Researcher: The target is a bleomycin resistance protein from Actinomycetota. Its sequence: MFESVAPIVPVRDLDAALARYRRLGFATRAYDGPQRYGFVDRDSVSLHLTEWAGHDPLTTAASVYLYVTDADAVHASWRSEVEGRLGDPQDTPWGLREFAYVDPDGTLHRVGSPLT

The starting design is a 93-residue minibinder: SVYEELKKYLENADLDDFEIFYEAIRMLVIAFRENPDLTDEDAKRLAKLLAERAGVPEAKDKLAEAFIAVKRGDDSDTIFEMLLEVLEDFLNR

Here is the predicted structure of the unmutated complex.
């Protein structure tokens, strides 16, 4: 039985990335060891961050889908805090109300909640 | 040719979906880095096709500029800022 997953997202600058996630309402913590690695948690969602100086936002395929209870509420809370590009929520043919956020590291966050 | 394969891809992709649009941009960036035979005119044609099919024809010149900058080996952060403007145009359609 699988229990959980924590995607490991590459970032160019760990401290900047942790600060960005904190502004979006995540609890953040840097690893207490020598590696430039971080932990980002909100509710049942966990992401890990790995700092990689060669990370290229032009070609990264890093993406996550965040299932949330209310995409409009998340969007409203993020609108004034993001340092990237935030799209407006839209209804999708696959039954979700969804918006997209691309951060300065090029990571795509799709955020969706049930239409009804 | 690489140009014809990219054109065919863009003609058949569901570019109204943001994730597919962003993926298409990534594919073109990689293609222009890896294929020196693609020309500046190829970049302009593919950028126009991508922008028009994605419903953001106003982004064609910025996309072309970004792809030509990729071919030229310009700074990746500078190019990414150009692309972020294009992504914003799409997201605000």
């Amino acid at each position: 039985m699988f229990e959980s997953v924590a995607p490991i997202v590459p970032v160019r600058d760990l401290d900047a990335a942790l600060a960005r996630y904190r502004r979006l309402g995540f609890a953040t913590r840097a690893y207490d060891g020598p590696q430039r690695y971080g932990f980002v948690d909100r509710d049942s969602v966990s992401l890990h961050l790995t700092e990689w100086a060669g990370h290229d936002p032009l070609t990264t395929a890093a993406s996550v889908y965040l299932y949330v209870t209310d995409a409009d509420a998340v969007h409203a809370s993020w609108r004034s805090e993001v340092e990237g590009r935030l799209g407006d929520p839209q209804d999708t043919p696959w039954g979700l109300r969804e918006f997209a956020y691309v951060d300065p590291d090029g990571t795509l966050h799709r955020v969706g909640s049930p239409l009804t | 040719s690489v140009y014809e394969e990219l054109k065919k891809y863009l003609e058949n992709a569901d570019l109204d979906d943001f994730e597919i649009f962003y993926e298409a941009i990534r594919m073109l960036v990689i293609a222009f880095r890896e294929n020196p035979d693609l020309t500046d005119e190829d970049a302009k044609r593919l950028a126009k096709l991508l922008a028009e099919r994605a419903g953001v024809p106003e982004a064609k010149d910025k996309l072309a500029e970004a792809f030509i900058a990729v071919k030229r080996g310009d700074d990746s952060d500078t190019i990414f800022e150009m692309l972020l403007e294009v992504l914003e145009d799409f997201l605000n359609r």

Where does it sit?

Modeller: Its helices 2 and 5 cover the target's Asp56–Ala62 loop and a hydrophobic strand surface including Ala100, Val102 and Leu108. All structures and outcomes here are computed by comparing predicted interfaces, not measured. Each round mutates the best design so far, the reference.

Researcher: On binder helix 5, Glu85 grazes target Arg85, and Leu91 rests against target Arg85 and Gly87. True or false: E85D with L91M strengthens binding.

Modeller: True, predicted binding improves, and both mutations carry forward. Asp85 forms a salt bridge with target Arg85, while flexible Met91 adds target Ala100, Val102 and a backbone hydrogen bond to Gln90. Either could explain the gain.

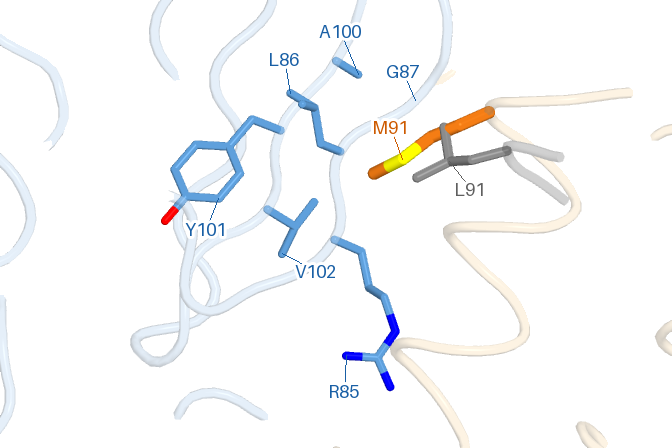
L91M near target Arg85, Ala100 and Val102, with the old side chain gray, the new orange and target residues blue. Dashes in these pictures mark polar contacts in a single prediction; the text follows the consensus of the predictions, so the two can differ.

Researcher: Binder Phe80 lies against target Pro57, Leu58, Pro104 and Gly106, and Met91 against the strands. F80S with M91I: good idea or bad?

Modeller: Bad idea; predicted binding drops sharply. No reliable pose emerges, so lost hydrophobic packing is only a guess.

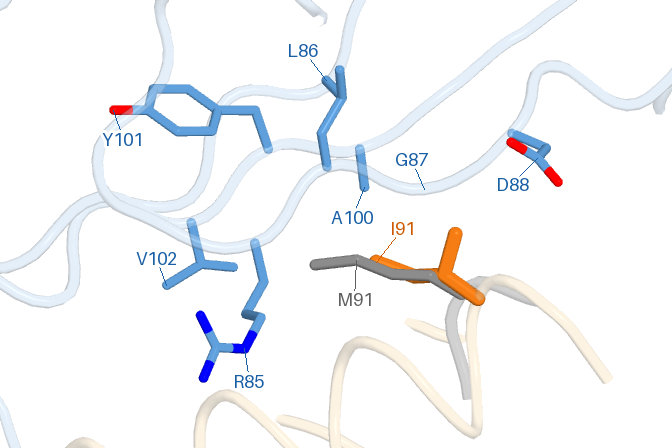
M91I near target Gly87, Ala100 and Val102.

Researcher: On binder helix 2, Tyr22 touches target Leu108 and hydrogen-bonds to Gly106's backbone, while Ala31 lacks steady contact. Binder Ser76 grazes target Leu58. Do Y22R, A31G and S76K strengthen binding?

Modeller: Yes, in the prediction, and this becomes the reference. Arg22 keeps tyrosine's contacts and adds hydrogen bonds to the target backbone at Thr60 and Ala62; Lys76 meets target Leu58. Arginine's multiple donors plausibly suit the loop's carbonyls, though its effect isn't isolated.

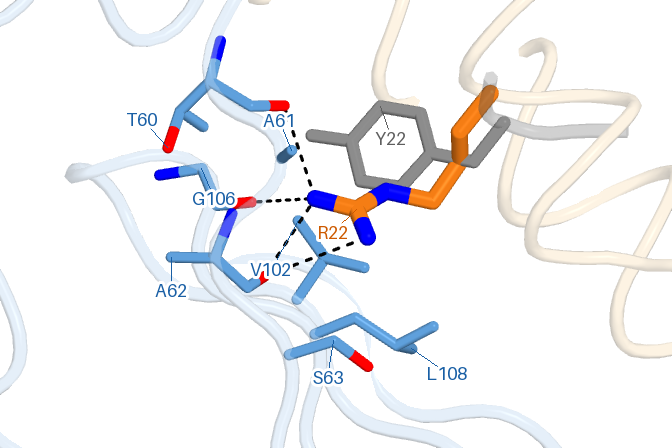
Y22R near target Thr60, Ala62 and Gly106.

Researcher: Binder Glu23 has no lasting target contact, and Lys76 leans on target Leu58. Is binding gained or reduced with E23A and K76V?

Modeller: Gained, as modelled, so both join the reference. Val76 contacts target Pro57 as well as Leu58. A compact hydrophobe probably suits that nonpolar pair, although Ala23 may contribute without touching the target.

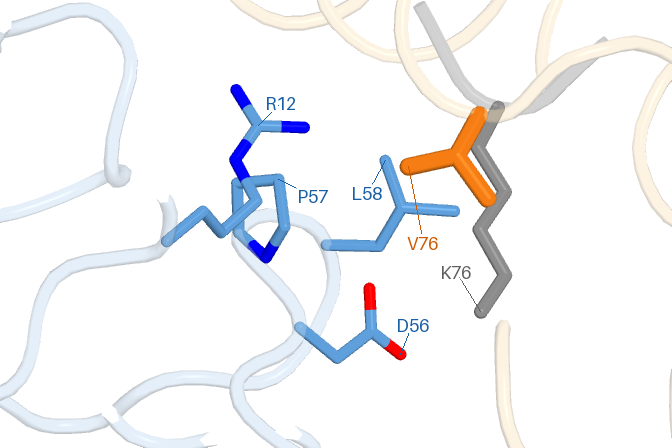
K76V near target Pro57 and Leu58.

Researcher: Binder Asp77 pairs with target Arg12, and Met91's patch now includes target Tyr101. If the binder carried D77Y and M91W, would binding get stronger?

Modeller: No, it is predicted to weaken greatly. Tyr77 touches target Arg12, His55 and Pro57 but forfeits the salt bridge; Trp91 loses target Arg85, Gln90 and Tyr101. The pose shifts, perhaps to accommodate the rings, and binder Arg22 loses hydrogen bonds.

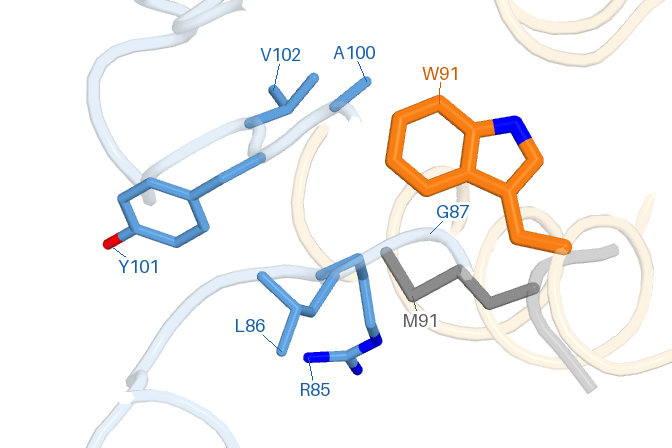
M91W near target Ala100, Tyr101 and Val102, with the old binder overlaid on the new pose.

Researcher: D77E and F80A alter the binder's partners for target Arg12 and the Pro57–Pro104 patch. True or false: relative to the reference, they would favor binding.

Modeller: False; they disfavor predicted binding. Glu77 only brushes target Arg12, and Ala80 hardly reaches Pro57 and Leu58. Keeping the charge apparently doesn't guarantee the bridge.

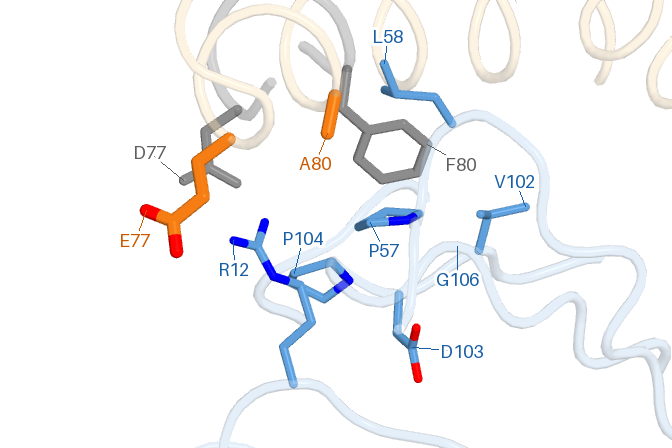
F80A and D77E near target Arg12, Pro57 and Leu58.

Researcher: Binder Gly31 and loop residue Asp37 make no steady target contact, unlike Phe80 between the prolines. True or false: G31A, D37S and F80A strengthen binding.

Modeller: False; computed binding gets weaker. Ala80 again gives up most of the ring's contacts, the likeliest cause, even though binder Leu83 picks up target Leu58.

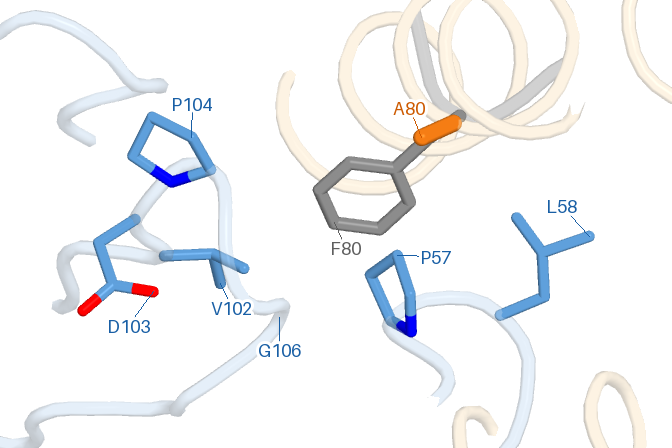
F80A near target Pro57, Leu58 and Pro104.

Researcher: Binder Val76 covers target Pro57 and Leu58; Glu65 and Met82 have no regular target partners. E65K, V76K and M82L: good idea or bad?

Modeller: Bad idea; expected affinity drops. Lys76 merely skims target Asp56 and Leu58, supporting a preference for valine without isolating it.

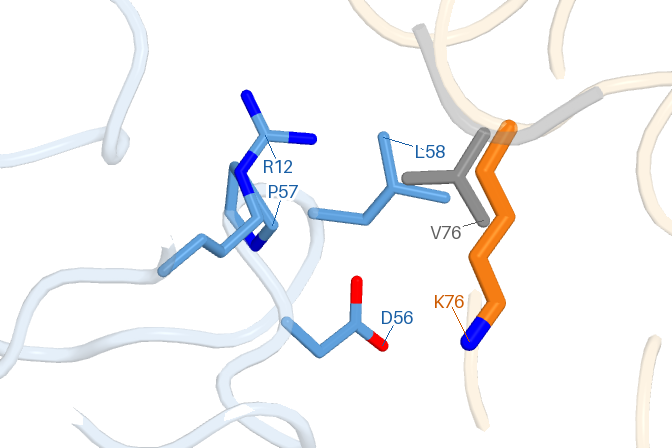
V76K near target Asp56, Pro57 and Leu58.

Researcher: Binder Asp85 bridges to target Arg85, and Met91 spans the strands. Does reverting them, D85E with M91L, strengthen binding?

Modeller: No, modelled binding gets much weaker. Glu85 loses the bridge, and Leu91 loses target Arg85, Tyr101 and Val102. Branched leucine seemingly lacks methionine's reach.

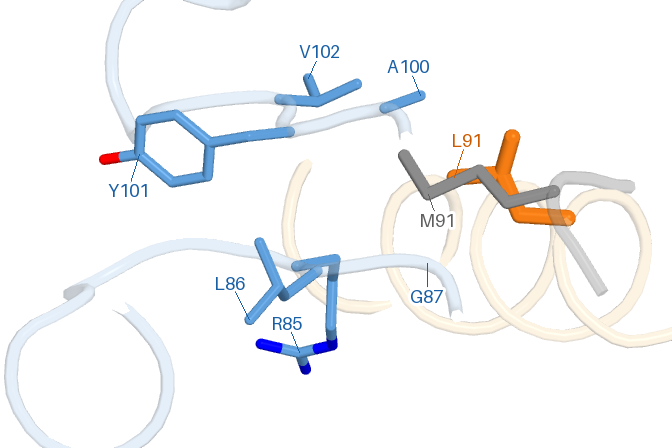
M91L near target Arg85, Tyr101 and Val102.

Researcher: Binder Asp77 holds target Arg12, and Phe80 reaches from target Pro57 to Gly106. Is binding gained or reduced with D77S and F80V?

Modeller: Greatly reduced, by prediction. Ser77 trades the salt bridge for a hydrogen bond, and Val80 misses target Gly106. Lost charge and reduced bulk may both matter.

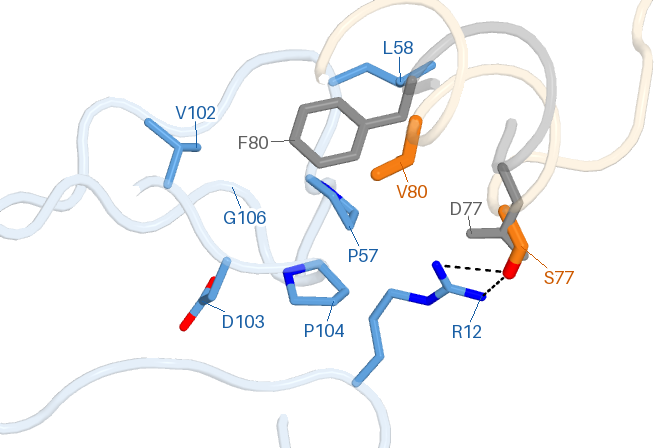
F80V and D77S near target Arg12, Pro57 and Gly106.

Researcher: Binder Arg22 bonds to the target backbone, and Glu88 pairs with target Arg85. With R22H and E88S, would binding get stronger?

Modeller: No, it is expected to weaken substantially. His22 scarcely reaches target Thr60 and Gly106, while Ser88 touches Arg85 without a salt bridge. Both probably lack the length and charge these contacts need.

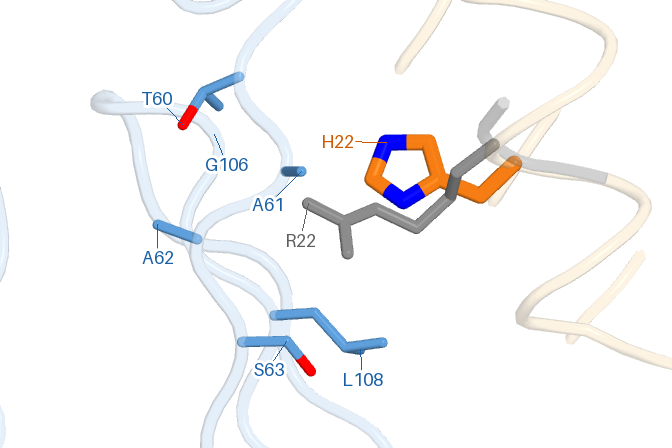
R22H near target Thr60, Ala62 and Gly106.

Researcher: Binder Asn92 hydrogen-bonds to target Asp88's backbone, and Asp77 bridges to target Arg12. True or false: relative to the reference, D77F with N92V would favor binding.

Modeller: False; the prediction strongly disfavors it. Neither new side chain can make those polar bonds, but without a dependable pose that explanation is tentative.

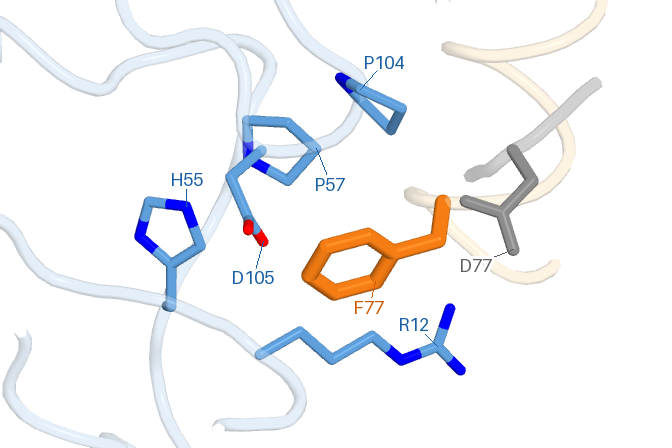
D77F near target Arg12, His55 and Pro57.

Researcher: Binder Arg33 and Asp85 pair with target Asp56 and Arg85 respectively, and Met91 lies on the strands. True or false: R33H, D85F and M91S strengthen binding.

Modeller: False; predicted binding is far weaker. The pose is too uncertain to interpret, though removing charges and a hydrophobic anchor together is plausibly costly.

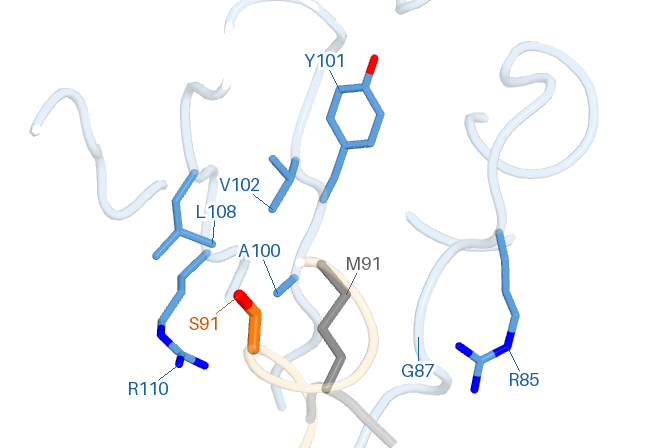
M91S near target Ala100, Tyr101 and Val102.

Researcher: Binder Leu83 grazes target Leu58, while Asp85 pairs with target Arg85. L83A with D85L: good idea or bad?

Modeller: Bad idea; computed binding falls steeply. Ala83 still grazes, but Leu85 cannot form the bridge, and binder Phe80 loses target Leu58. Leu83 may help support that packing.

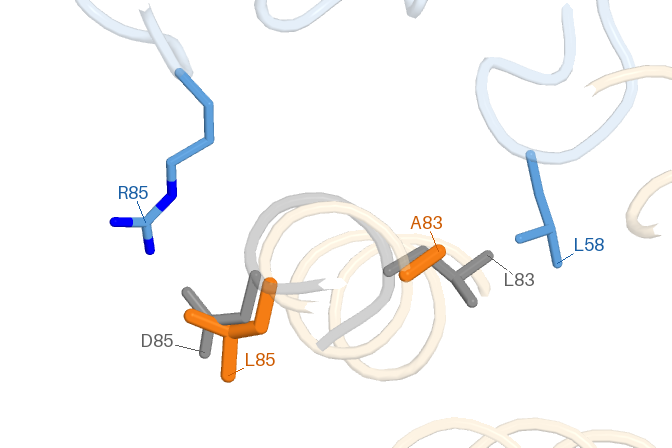
D85L and L83A near target Arg85 and Leu58.

Researcher: Binder Val76 and Ile79 both contact target Leu58. Do V76I and I79Y strengthen binding?

Modeller: No, predicted binding weakens markedly. Ile76 sits on target Asp56 and Pro57, Tyr79 finds no steady partner, and binder Arg22 loses target Ala62 and Leu108. Larger residues may fit poorly around this loop.

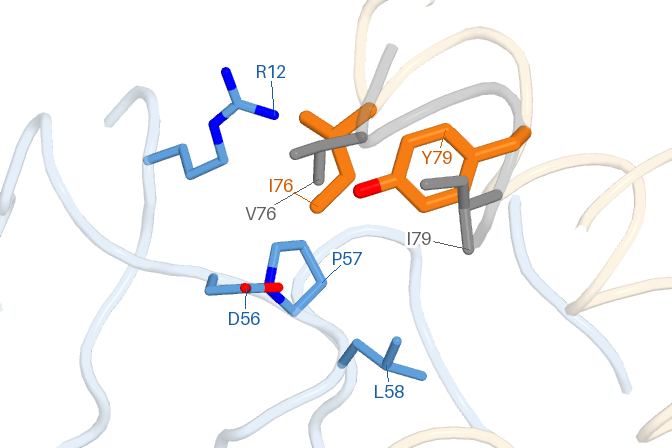
V76I and I79Y near target Asp56, Pro57 and Leu58.

Researcher: Binder Arg22 and Arg26 both hydrogen-bond to target Thr60's backbone, among other loop contacts. Is binding gained or reduced with R22W and R26V?

Modeller: Heavily reduced, as modelled. Trp22 makes only glancing contact, and Val26 retains just target Thr59. Losing the backbone hydrogen bonds is the likely reason.

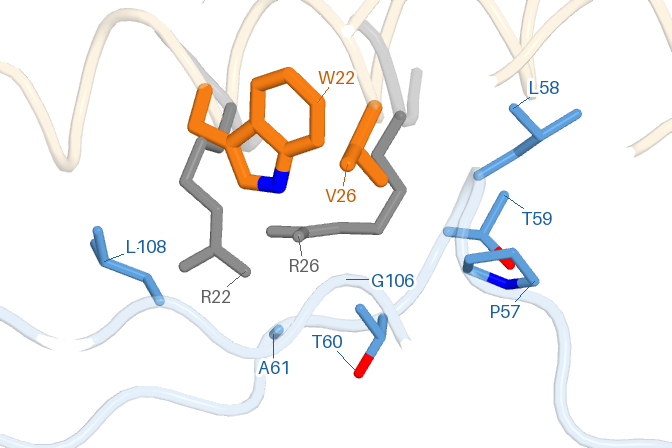
R22W and R26V near target Thr59, Thr60 and Gly106.

Researcher: Which design is best overall?

Modeller: The reference from round four, carrying Y22R, E23A, A31G, S76V, E85D and L91M, is predicted to bind far better than the start: SVYEELKKYLENADLDDFEIFRAAIRMLVIGFRENPDLTDEDAKRLAKLLAERAGVPEAKDKLAEAFIAVKRGDDVDTIFEMLLDVLEDFMNR

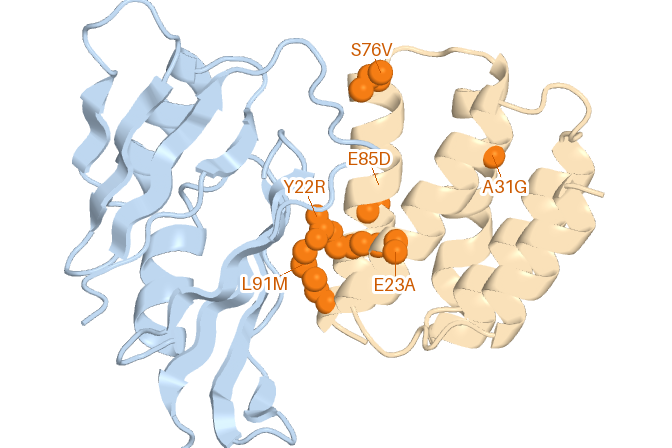
The final complex, with the target pale blue, the binder pale orange and side chains changed from the start as orange spheres.

Researcher: What does this target want from a binder?

Modeller: On helix 2, the predictions favor long hydrogen-bond donors, Arg22 and Arg26, facing the target backbone around Thr60. On helix 5, they favor fitted hydrophobes: Val76 and Ile79 at target Leu58, aromatic Phe80 between target Pro57 and Pro104, and flexible Met91 across target Ala100–Val102. Acids complement the target's arginines, with binder Asp77 meeting Arg12, and binder Asp85 and Glu88 meeting Arg85.

Because mutations came in groups, each preference is an inference. The predictions argue against removing those acids or lengthening the aspartates, replacing the helix 2 arginines, shrinking Phe80, swapping out Met91, or putting rings at binder positions 77 and 79.